Nanobody changes against a DUF3024 domain-containing protein

The target is a DUF3024 domain-containing protein from Hyphomicrobiales, possibly a single domain of the full protein. The site is a face of strands and adjoining loops, where aliphatic and aromatic side chains lie among charged ones.

Target sequence: MAATMLGMSMGGKAQPNDLDKRRVERALKTRRRYRYVEPAVQPVPGGYRIESACCSRNIDPDGGIVDIALLLFDEEQGQWDLFRKDHGKGLWAWDCRHARLSAVLDVLTFDEHRKFWQ

Starting nanobody sequence: QVQLVESGGGLVQAGDSLRLSCAASGRTSDLRIMAWFRQAPGKEREFVAAIKLSSGSTYYADSVRGRFTISKDNAKNTVNLRMNSLKSEDTAIYYCAAINTSVRSAIRFPIIYGYWGQGTQVTVSS

Predicted starting complex, target first:
Amino acid sequence: MAATMLGMSMGGKAQPNDLDKRRVERALKTRRRYRYVEPAVQPVPGGYRIESACCSRNIDPDGGIVDIALLLFDEEQGQWDLFRKDHGKGLWAWDCRHARLSAVLDVLTFDEHRKFWQ
Amino acid sequence: QVQLVESGGGLVQAGDSLRLSCAASGRTSDLRIMAWFRQAPGKEREFVAAIKLSSGSTYYADSVRGRFTISKDNAKNTVNLRMNSLKSEDTAIYYCAAINTSVRSAIRFPIIYGYWGQGTQVTVSS
Repeated sequence: MAATMLGMSMGGKAQPNDLDKRRVERALKTRRRYRYVEPAVQPVPGGYRIESACCSRNIDPDGGIVDIALLLFDEEQGQWDLFRKDHGKGLWAWDCRHARLSAVLDVLTFDEHRKFWQ
Repeated sequence: QVQLVESGGGLVQAGDSLRLSCAASGRTSDLRIMAWFRQAPGKEREFVAAIKLSSGSTYYADSVRGRFTISKDNAKNTVNLRMNSLKSEDTAIYYCAAINTSVRSAIRFPIIYGYWGQGTQVTVSS
């Protein structure tokens, strides 16, 4: 009981961690677009920064590494925030939040409106 | 195209007060949040305080709550950090930062901030 209460207050694992990094990496393999490039998952304080070789001349004509997405975990609310890169402004733009990592990863990998894999 | 310039750092004694200022210039009309971060030697950059520019709502790290006060001066596009009851562990380079979007849950993470000052040193001797 006491261990369960402590585990509940510590139930959200600190971010980043190796387990969730690997979950992000595996989920990215199911992405609908740009499957011929290998995205990188970079741990950052609070979550993960996702980068990829650019496949769009409009974003980087030289085909360099660009930001795709940023995942940050809100420990207070138990929620994941997903950000897309606004390449025109060079800033992160908030996209959505969900309690489950798998839910934000589904948004990122389905990318229905080409907001991440541009 | 926002430049942030910090001022007011220096050497003080434990227990003293100090006020930092951050002047924003350029395309400041889109800014939504301004914040202070600090970095002590050998440590990661950490959140200190933030203010939402539209509402004046303030947010503080637990380590500074009750001692530090963040405020804004709308007429001068400046944000101030009044630091009271300074301790040796407050010694750090203090950075002003800003973003043009309002993402409350992400306020504490340096990576989300698009604009940064060069920093001002605060040294608290015992």

Numbering runs sequentially along each chain and follows no antibody scheme. All structures and outcomes here come from computation, and none has been measured in an experiment.

The 126-residue nanobody meets the target through its third hypervariable loop, CDR3. Binder Val103 rests on target Phe83 and Trp94, and binder Ser105 lies against target Asp74 while hydrogen bonding to Asp81 and Arg97. Binder Phe109 covers target Pro45, Gly46 and Leu72, binder Ile111 meets target Arg49 and Leu70, and binder Ile112 touches target Phe83 and Trp92. Every change below is in the binder's CDR3. Each mutant is built on and compared with the baseline, the best design so far, which is initially the starting nanobody.

The first mutant combines Ile111→Phe and Tyr115→Phe, and predicted binding is greatly reduced. Ile111 sits against target Arg49 and Leu70 in the baseline, while Tyr115 only grazes target Leu91. The mutant cannot be placed reliably, so its contacts are unknown. A rigid ring may fit poorly at 111, though the lost hydroxyl at 115 could also matter.

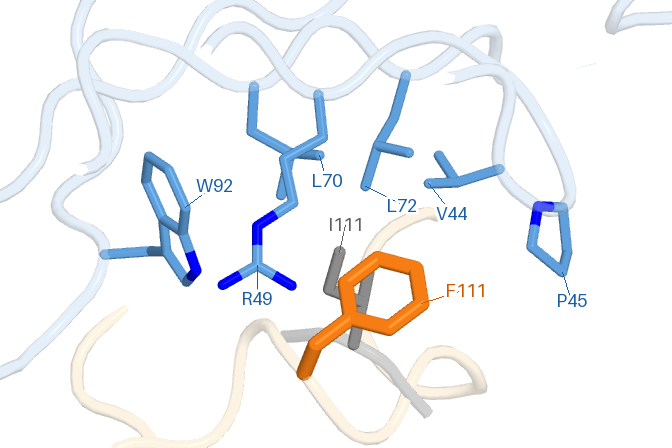
Ile111→Phe near target Arg49, Leu70 and Leu72, with the old side chain in gray, the new one in orange and target residues in blue. Here and below, any dashes link polar atoms that lie close in one sampled model; the description keeps to bonds found in a majority of the models.

Ile112→Phe, made alone, is predicted to impair binding severely. The isoleucine lies against target Phe83 and Trp92, and the phenylalanine yields no dependable model of the complex. Although aromatic neighbors can welcome another ring, the likely reading is that this space is too tight for one.

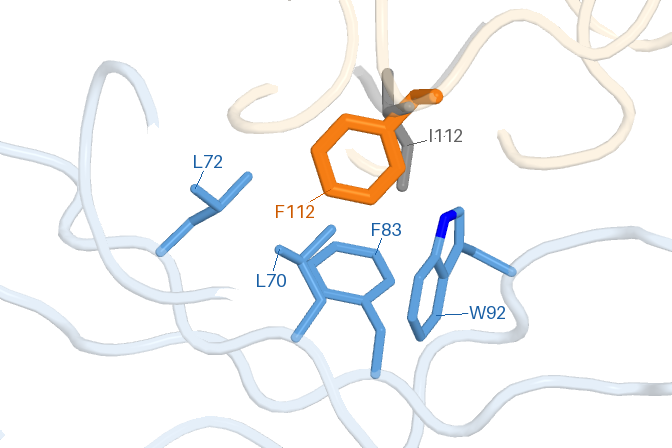
Ile112→Phe beside target Leu72, Phe83 and Trp92.

Val103→Trp with Ser105→Asn is expected to hurt. Trp103 keeps no consistent contact where valine rested on target Phe83 and Trp94. Asn105 only brushes target Asp74 and Arg97, without the serine's hydrogen bonds to Asp81 and Arg97. Both larger residues engage less of the target, and either could account for the decline.

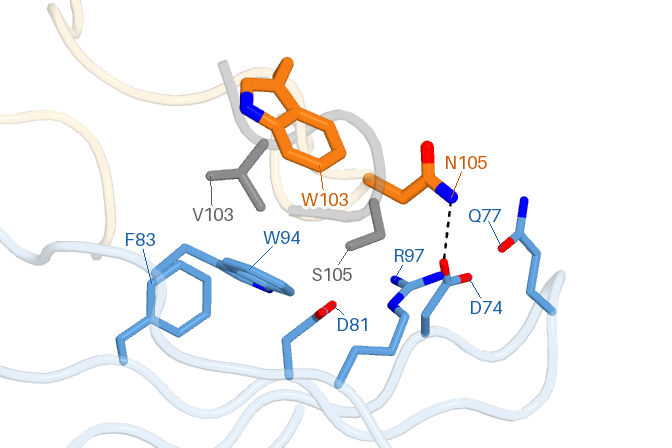
Ser105→Asn and Val103→Trp among target Asp74, Asp81, Phe83, Trp94 and Arg97.

With Thr101→Tyr and Ile112→Val, predicted binding is reduced. Thr101 hardly reaches target Trp92, whereas the tyrosine spreads over Phe83, Trp92, Ala93 and Trp94 and hydrogen bonds to the Trp92 backbone. However, the shorter Val112 keeps target Phe83 but loses Trp92, and binder Ser105 loses its bond to target Asp81. Added contact at one position evidently does not guarantee a better interface.

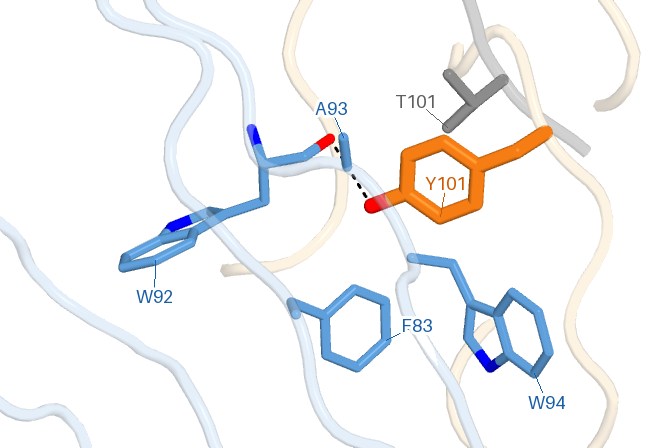
Thr101→Tyr with target Phe83, Trp92, Ala93 and Trp94.

Thr101→Ile together with Ile111→Asp is expected to hurt badly. No trustworthy complex emerges to show what replaces the light touch of Thr101 on target Trp92, or the contacts of Ile111 with target Arg49 and Leu70. Aspartate could in principle pair with the arginine, but burying its charge beside the leucine may be costly. The change at 101 is not tested separately.

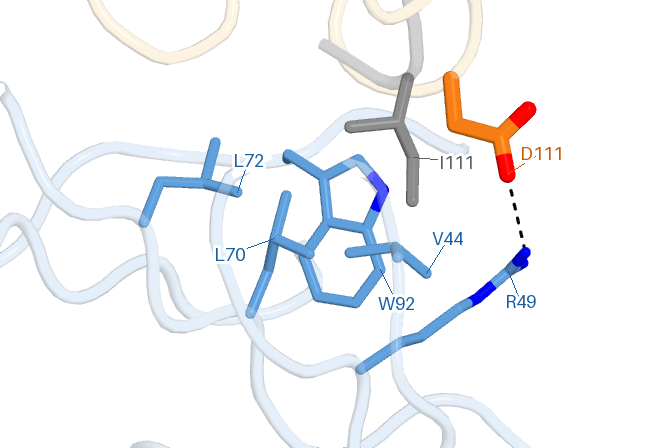
Ile111→Asp near target Val44, Arg49, Leu70 and Leu72.

The single change Ile111→Leu sharply reduces predicted binding. The contacts with target Arg49 and Leu70 give way to an uncertain placement of the whole nanobody. Leucine matches isoleucine in size and hydrophobic character but branches one carbon farther from the backbone. This suggests that exact shape matters here, either for the fit or for the conformation of the loop.

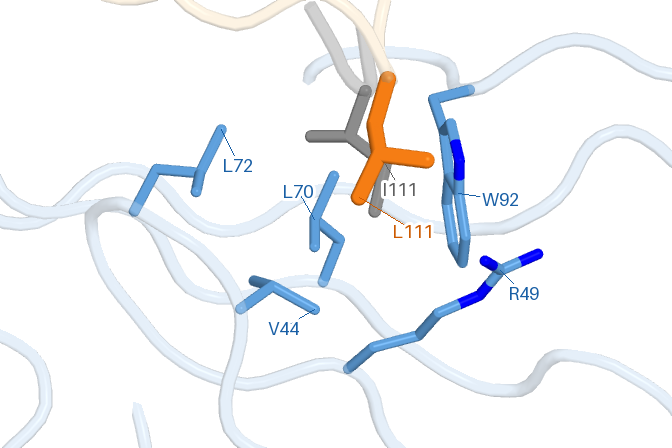
Ile111→Leu beside target Val44, Arg49, Leu70 and Leu72.

Ile112→Leu with Gly114→Ser leaves predicted binding essentially unchanged. Leu112 retains target Phe83 and Trp92 and also reaches Leu72, while Ser114 skims target Leu91 as the glycine did. Elsewhere, binder Thr101 gains contact with Leu91, and binder Ser105 loses its hydrogen bond to target Asp81. Position 112 appears to tolerate leucine, but the baseline stays as it is.

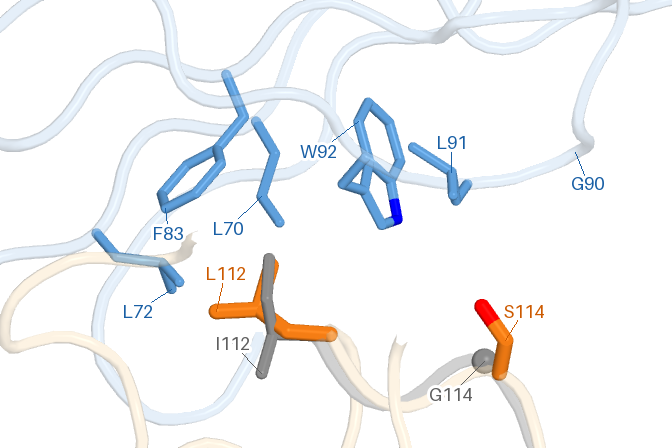
Ile112→Leu and Gly114→Ser with target Leu72, Phe83, Leu91 and Trp92.

The combination of Ser105→Arg, Phe109→Tyr and Gly114→Ala is predicted to impair binding. Arg105 gives up the serine's hydrogen bonds and lies against target Arg97, bringing positive charges together. Tyr109 preserves the contacts with target Pro45, Gly46 and Leu72 and adds a hydrogen bond to the Phe73 backbone, while Ala114 loses the faint contact with target Leu91. Repulsion at 105 is a plausible cause, though it is not isolated.

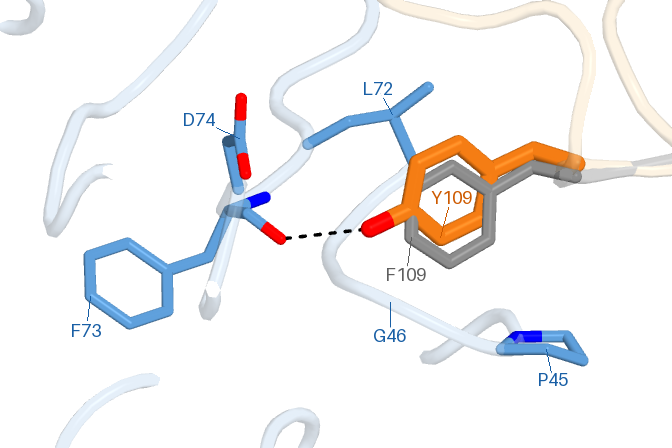
Phe109→Tyr with target Pro45, Gly46, Leu72 and Phe73.

For Val103→Ala, Ile111→Phe and Tyr115→Pro, predicted binding is much reduced. The nanobody has no credible placement, so explanations rest on the baseline. Alanine offers target Phe83 and Trp94 less surface, phenylalanine again replaces the isoleucine beside target Arg49 and Leu70, and proline constrains the backbone near target Leu91. Any of these could contribute.

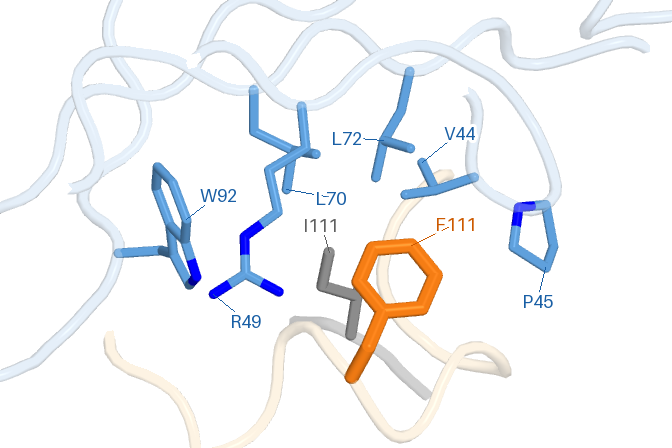
Ile111→Phe among target Val44, Pro45, Arg49, Leu70 and Leu72.

Ile112→Lys on its own is expected to hurt greatly. It puts a long, charged side chain where isoleucine meets target Phe83 and Trp92, and the resulting complex is too uncertain to interpret. Lysine can interact favorably with aromatic rings, but here the cost of shielding its charge from water probably dominates.

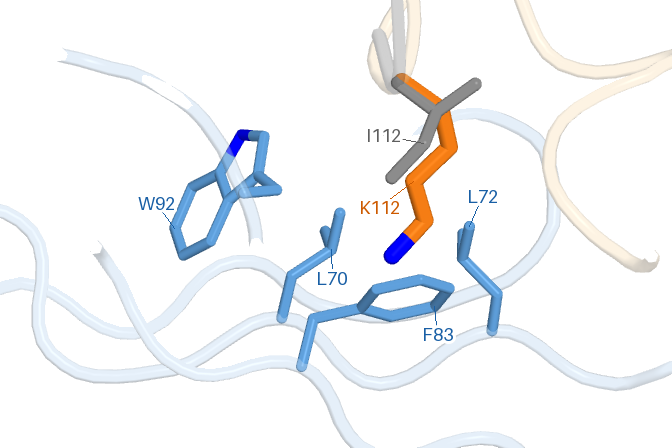
Ile112→Lys laid onto the earlier design's pose, near target Leu72, Phe83 and Trp92.

After Phe109→Ile, predicted binding is about the same. Isoleucine keeps the contacts with target Pro45 and Leu72 but loses Gly46, and binder Arg104 gains a salt bridge to target Glu76. A ring thus seems dispensable at 109 if hydrophobic cover remains, although the new bridge may offset a loss. The change is not kept.

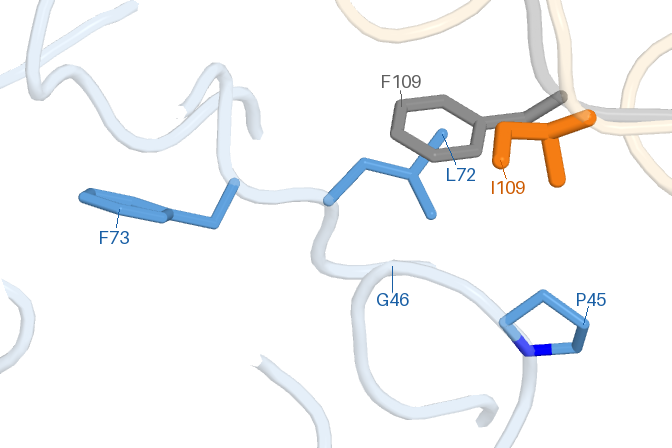
Phe109→Ile beside target Pro45, Gly46, Leu72 and Phe73.

Ser105→Tyr, Ile111→Val and Gly114→Lys together are predicted to impair binding heavily. Tyrosine brings bulk to the serine's polar spot by target Asp81 and Arg97, valine shortens the side chain facing target Arg49 and Leu70, and lysine adds charge near target Leu91. With no reliable structure for the mutant, these effects cannot be separated.

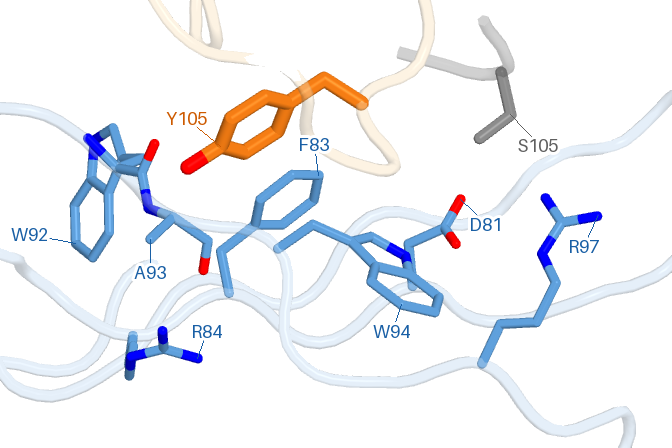
Ser105→Tyr laid onto the earlier design's pose, with target Asp81, Phe83, Trp94 and Arg97.

Ala106→Val is predicted to improve binding. Alanine only just reaches target Leu72 and Phe83, whereas valine sits firmly against Leu72 and Asp74, probably filling space left open before. Binder Ser105 loses its hydrogen bond to target Asp81, but now bonds to Asp74 and touches Glu76. The gain belongs to this single change, and the mutant becomes the baseline.

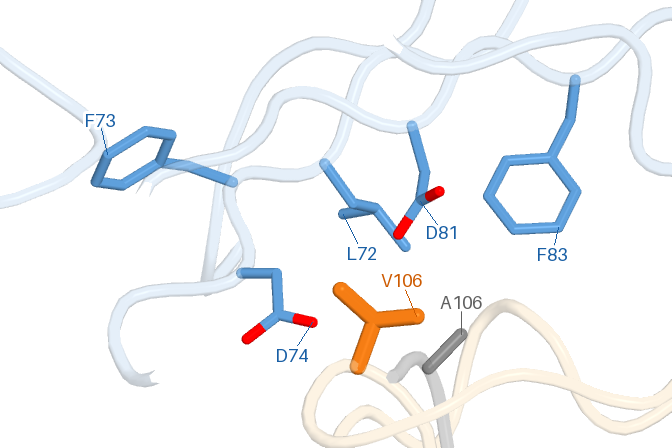
Ala106→Val among target Leu72, Asp74, Asp81 and Phe83.

With Arg104→Tyr, Ser105→Asn and Ile111→Leu, predicted binding is steeply reduced. In the new baseline, Arg104 touches target Gln77 close to the like charge of Arg97, Ser105 bonds to target Asp74, and Ile111 nestles among target Val44, Arg49, Leu70 and Leu72. The mutant has no well-defined position. Any relief of repulsion at 104 may be masked by Leu111, which was very unfavorable alone.

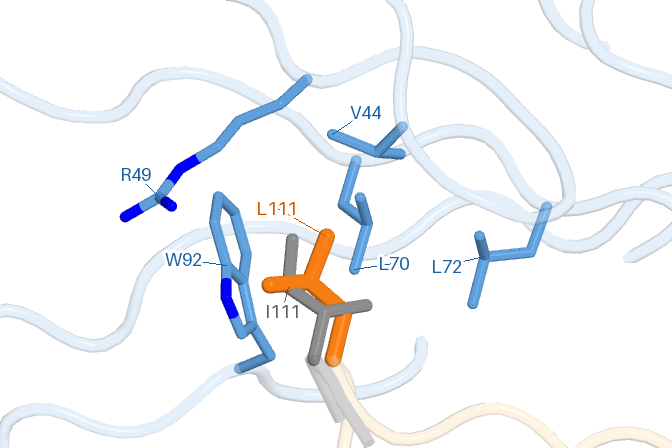
Ile111→Leu with target Val44, Arg49, Leu70, Leu72 and Trp92.

Arg108→Asn, Phe109→Gly and Ile111→Val are expected to hurt a great deal in combination. Asparagine cannot reproduce the salt bridge from Arg108 to target Glu76, glycine has no side chain to cover target Pro45, Gly46 and Leu72, and valine offers less to the patch around target Leu70. The complex cannot be modelled with confidence, perhaps because neighboring supports are weakened at once.

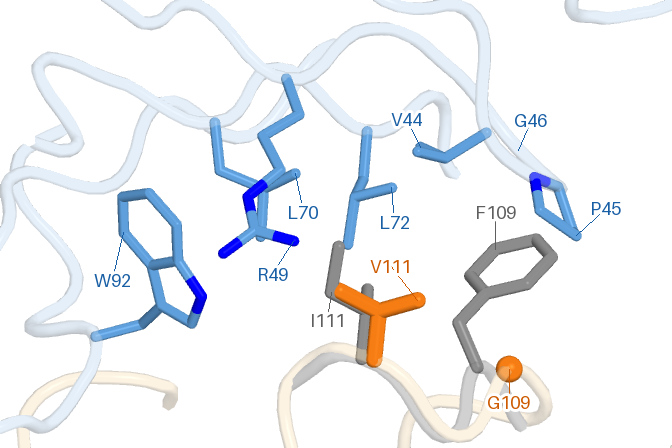
Ile111→Val and Phe109→Gly laid onto the earlier design's pose, near target Pro45, Gly46, Arg49, Leu70 and Leu72.

With Asn100→Asp and Phe109→Tyr, predicted binding is improved. Asn100 makes only glancing contact with target Leu91, while the aspartate forms a salt bridge with target Lys89. Tyr109 covers target Pro45, Gly46 and Leu72 as phenylalanine did, this time without the bond to the Phe73 backbone. The charge pair is the most visible difference, but neither change is tested alone. Both pass into the baseline.

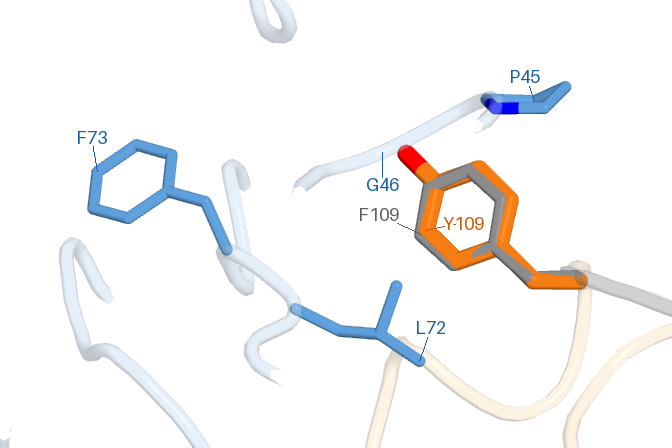
Phe109→Tyr beside target Pro45, Gly46, Leu72 and Phe73.

Ile107→Val, Pro110→Glu and Ile112→Leu together are expected to help. Positions 107 and 110 have no lasting contact with the target before or after. Leu112 adds target Leu72 to the isoleucine's contact with Phe83, and binder Val103 regains contact with target Trp94. Since leucine at 112 was earlier part of a neutral mutant, the contacts explain the gain only partly, and the loop's shape may contribute. All three changes are carried forward.

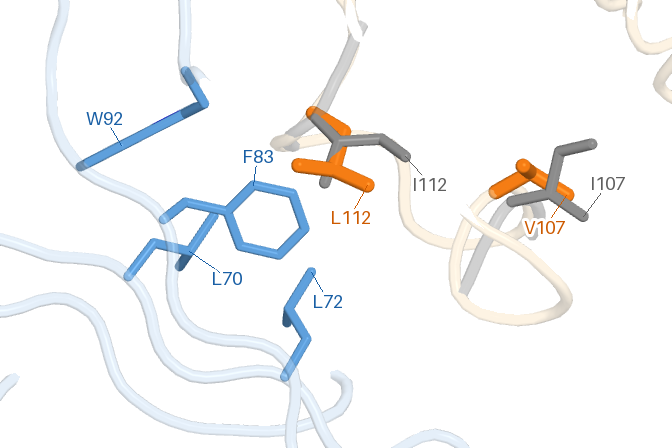
Ile112→Leu and Ile107→Val, with target Leu70, Leu72, Phe83 and Trp92.

Asp100→Asn with Arg104→Asn leaves predicted binding roughly unchanged. Asn100 gives up the salt bridge to target Lys89 and the firm contact with Leu91, and only brushes those residues and Trp92. Asn104 hydrogen bonds to target Gln77, where arginine merely skirted Asp74, Gln77 and Arg97. Binder Val103 also loses target Trp94. Gains and losses may cancel, or the bridge may matter less than it appears to. The baseline is retained.

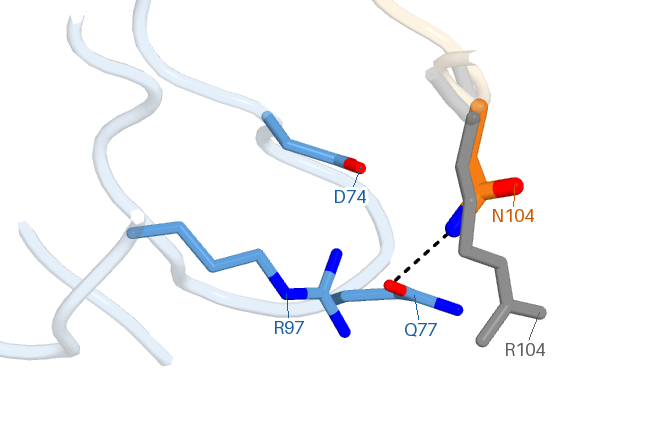
Arg104→Asn near target Asp74, Gln77 and Arg97.

The best design overall carries Asn100→Asp, Ala106→Val, Ile107→Val, Phe109→Tyr, Pro110→Glu and Ile112→Leu. Its predicted binding is greatly improved over the start, and its interface is modelled with confidence.

Final nanobody sequence: QVQLVESGGGLVQAGDSLRLSCAASGRTSDLRIMAWFRQAPGKEREFVAAIKLSSGSTYYADSVRGRFTISKDNAKNTVNLRMNSLKSEDTAIYYCAAIDTSVRSVVRYEILYGYWGQGTQVTVSS

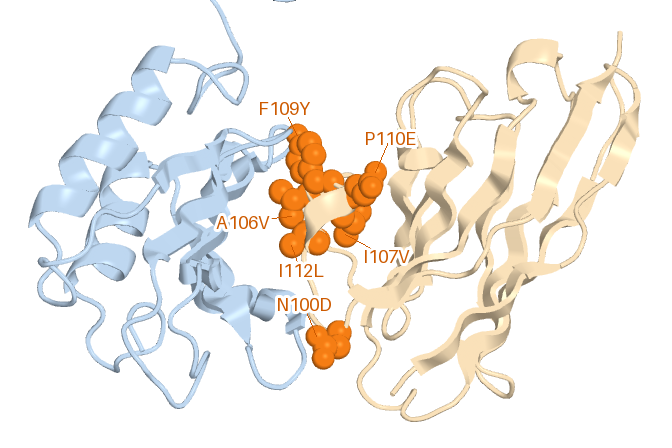
The whole final complex, with the target in pale blue, the binder in pale orange and the side chains that differ from the start as orange spheres.

The predictions favor a CDR3 that lays closely fitted hydrophobic side chains across target Leu70, Leu72 and Phe83. Binder position 111, against target Val44, Arg49 and Leu70, is best left as isoleucine: every mutant that replaces it fares far worse, though only leucine is tested alone. Position 112 suits leucine or isoleucine. Valine at 106, against target Leu72 and Asp74, is the one gain traced to a single change. Position 109 accepts tyrosine, phenylalanine or isoleucine over target Pro45 and Leu72, and Val103 supplies a compact contact with target Phe83 and Trp94.

Around this core, the favored design matches the target's polar groups. Binder Ser105 hydrogen bonds to target Asp74, and binder Arg108 pairs with target Glu76. Binder Asp100 pairs with target Lys89, although that bridge does not appear essential. Binder Thr101 bonds to the target's Trp94 backbone, and binder Tyr115 rests on target Leu91.

The predictions argue most directly against reshaping position 111 or placing phenylalanine or lysine at 112. On weaker evidence from combined changes, they also disfavor replacing Val103, stripping the side chain from 109, or putting larger residues at 105, particularly a positive charge beside target Arg97.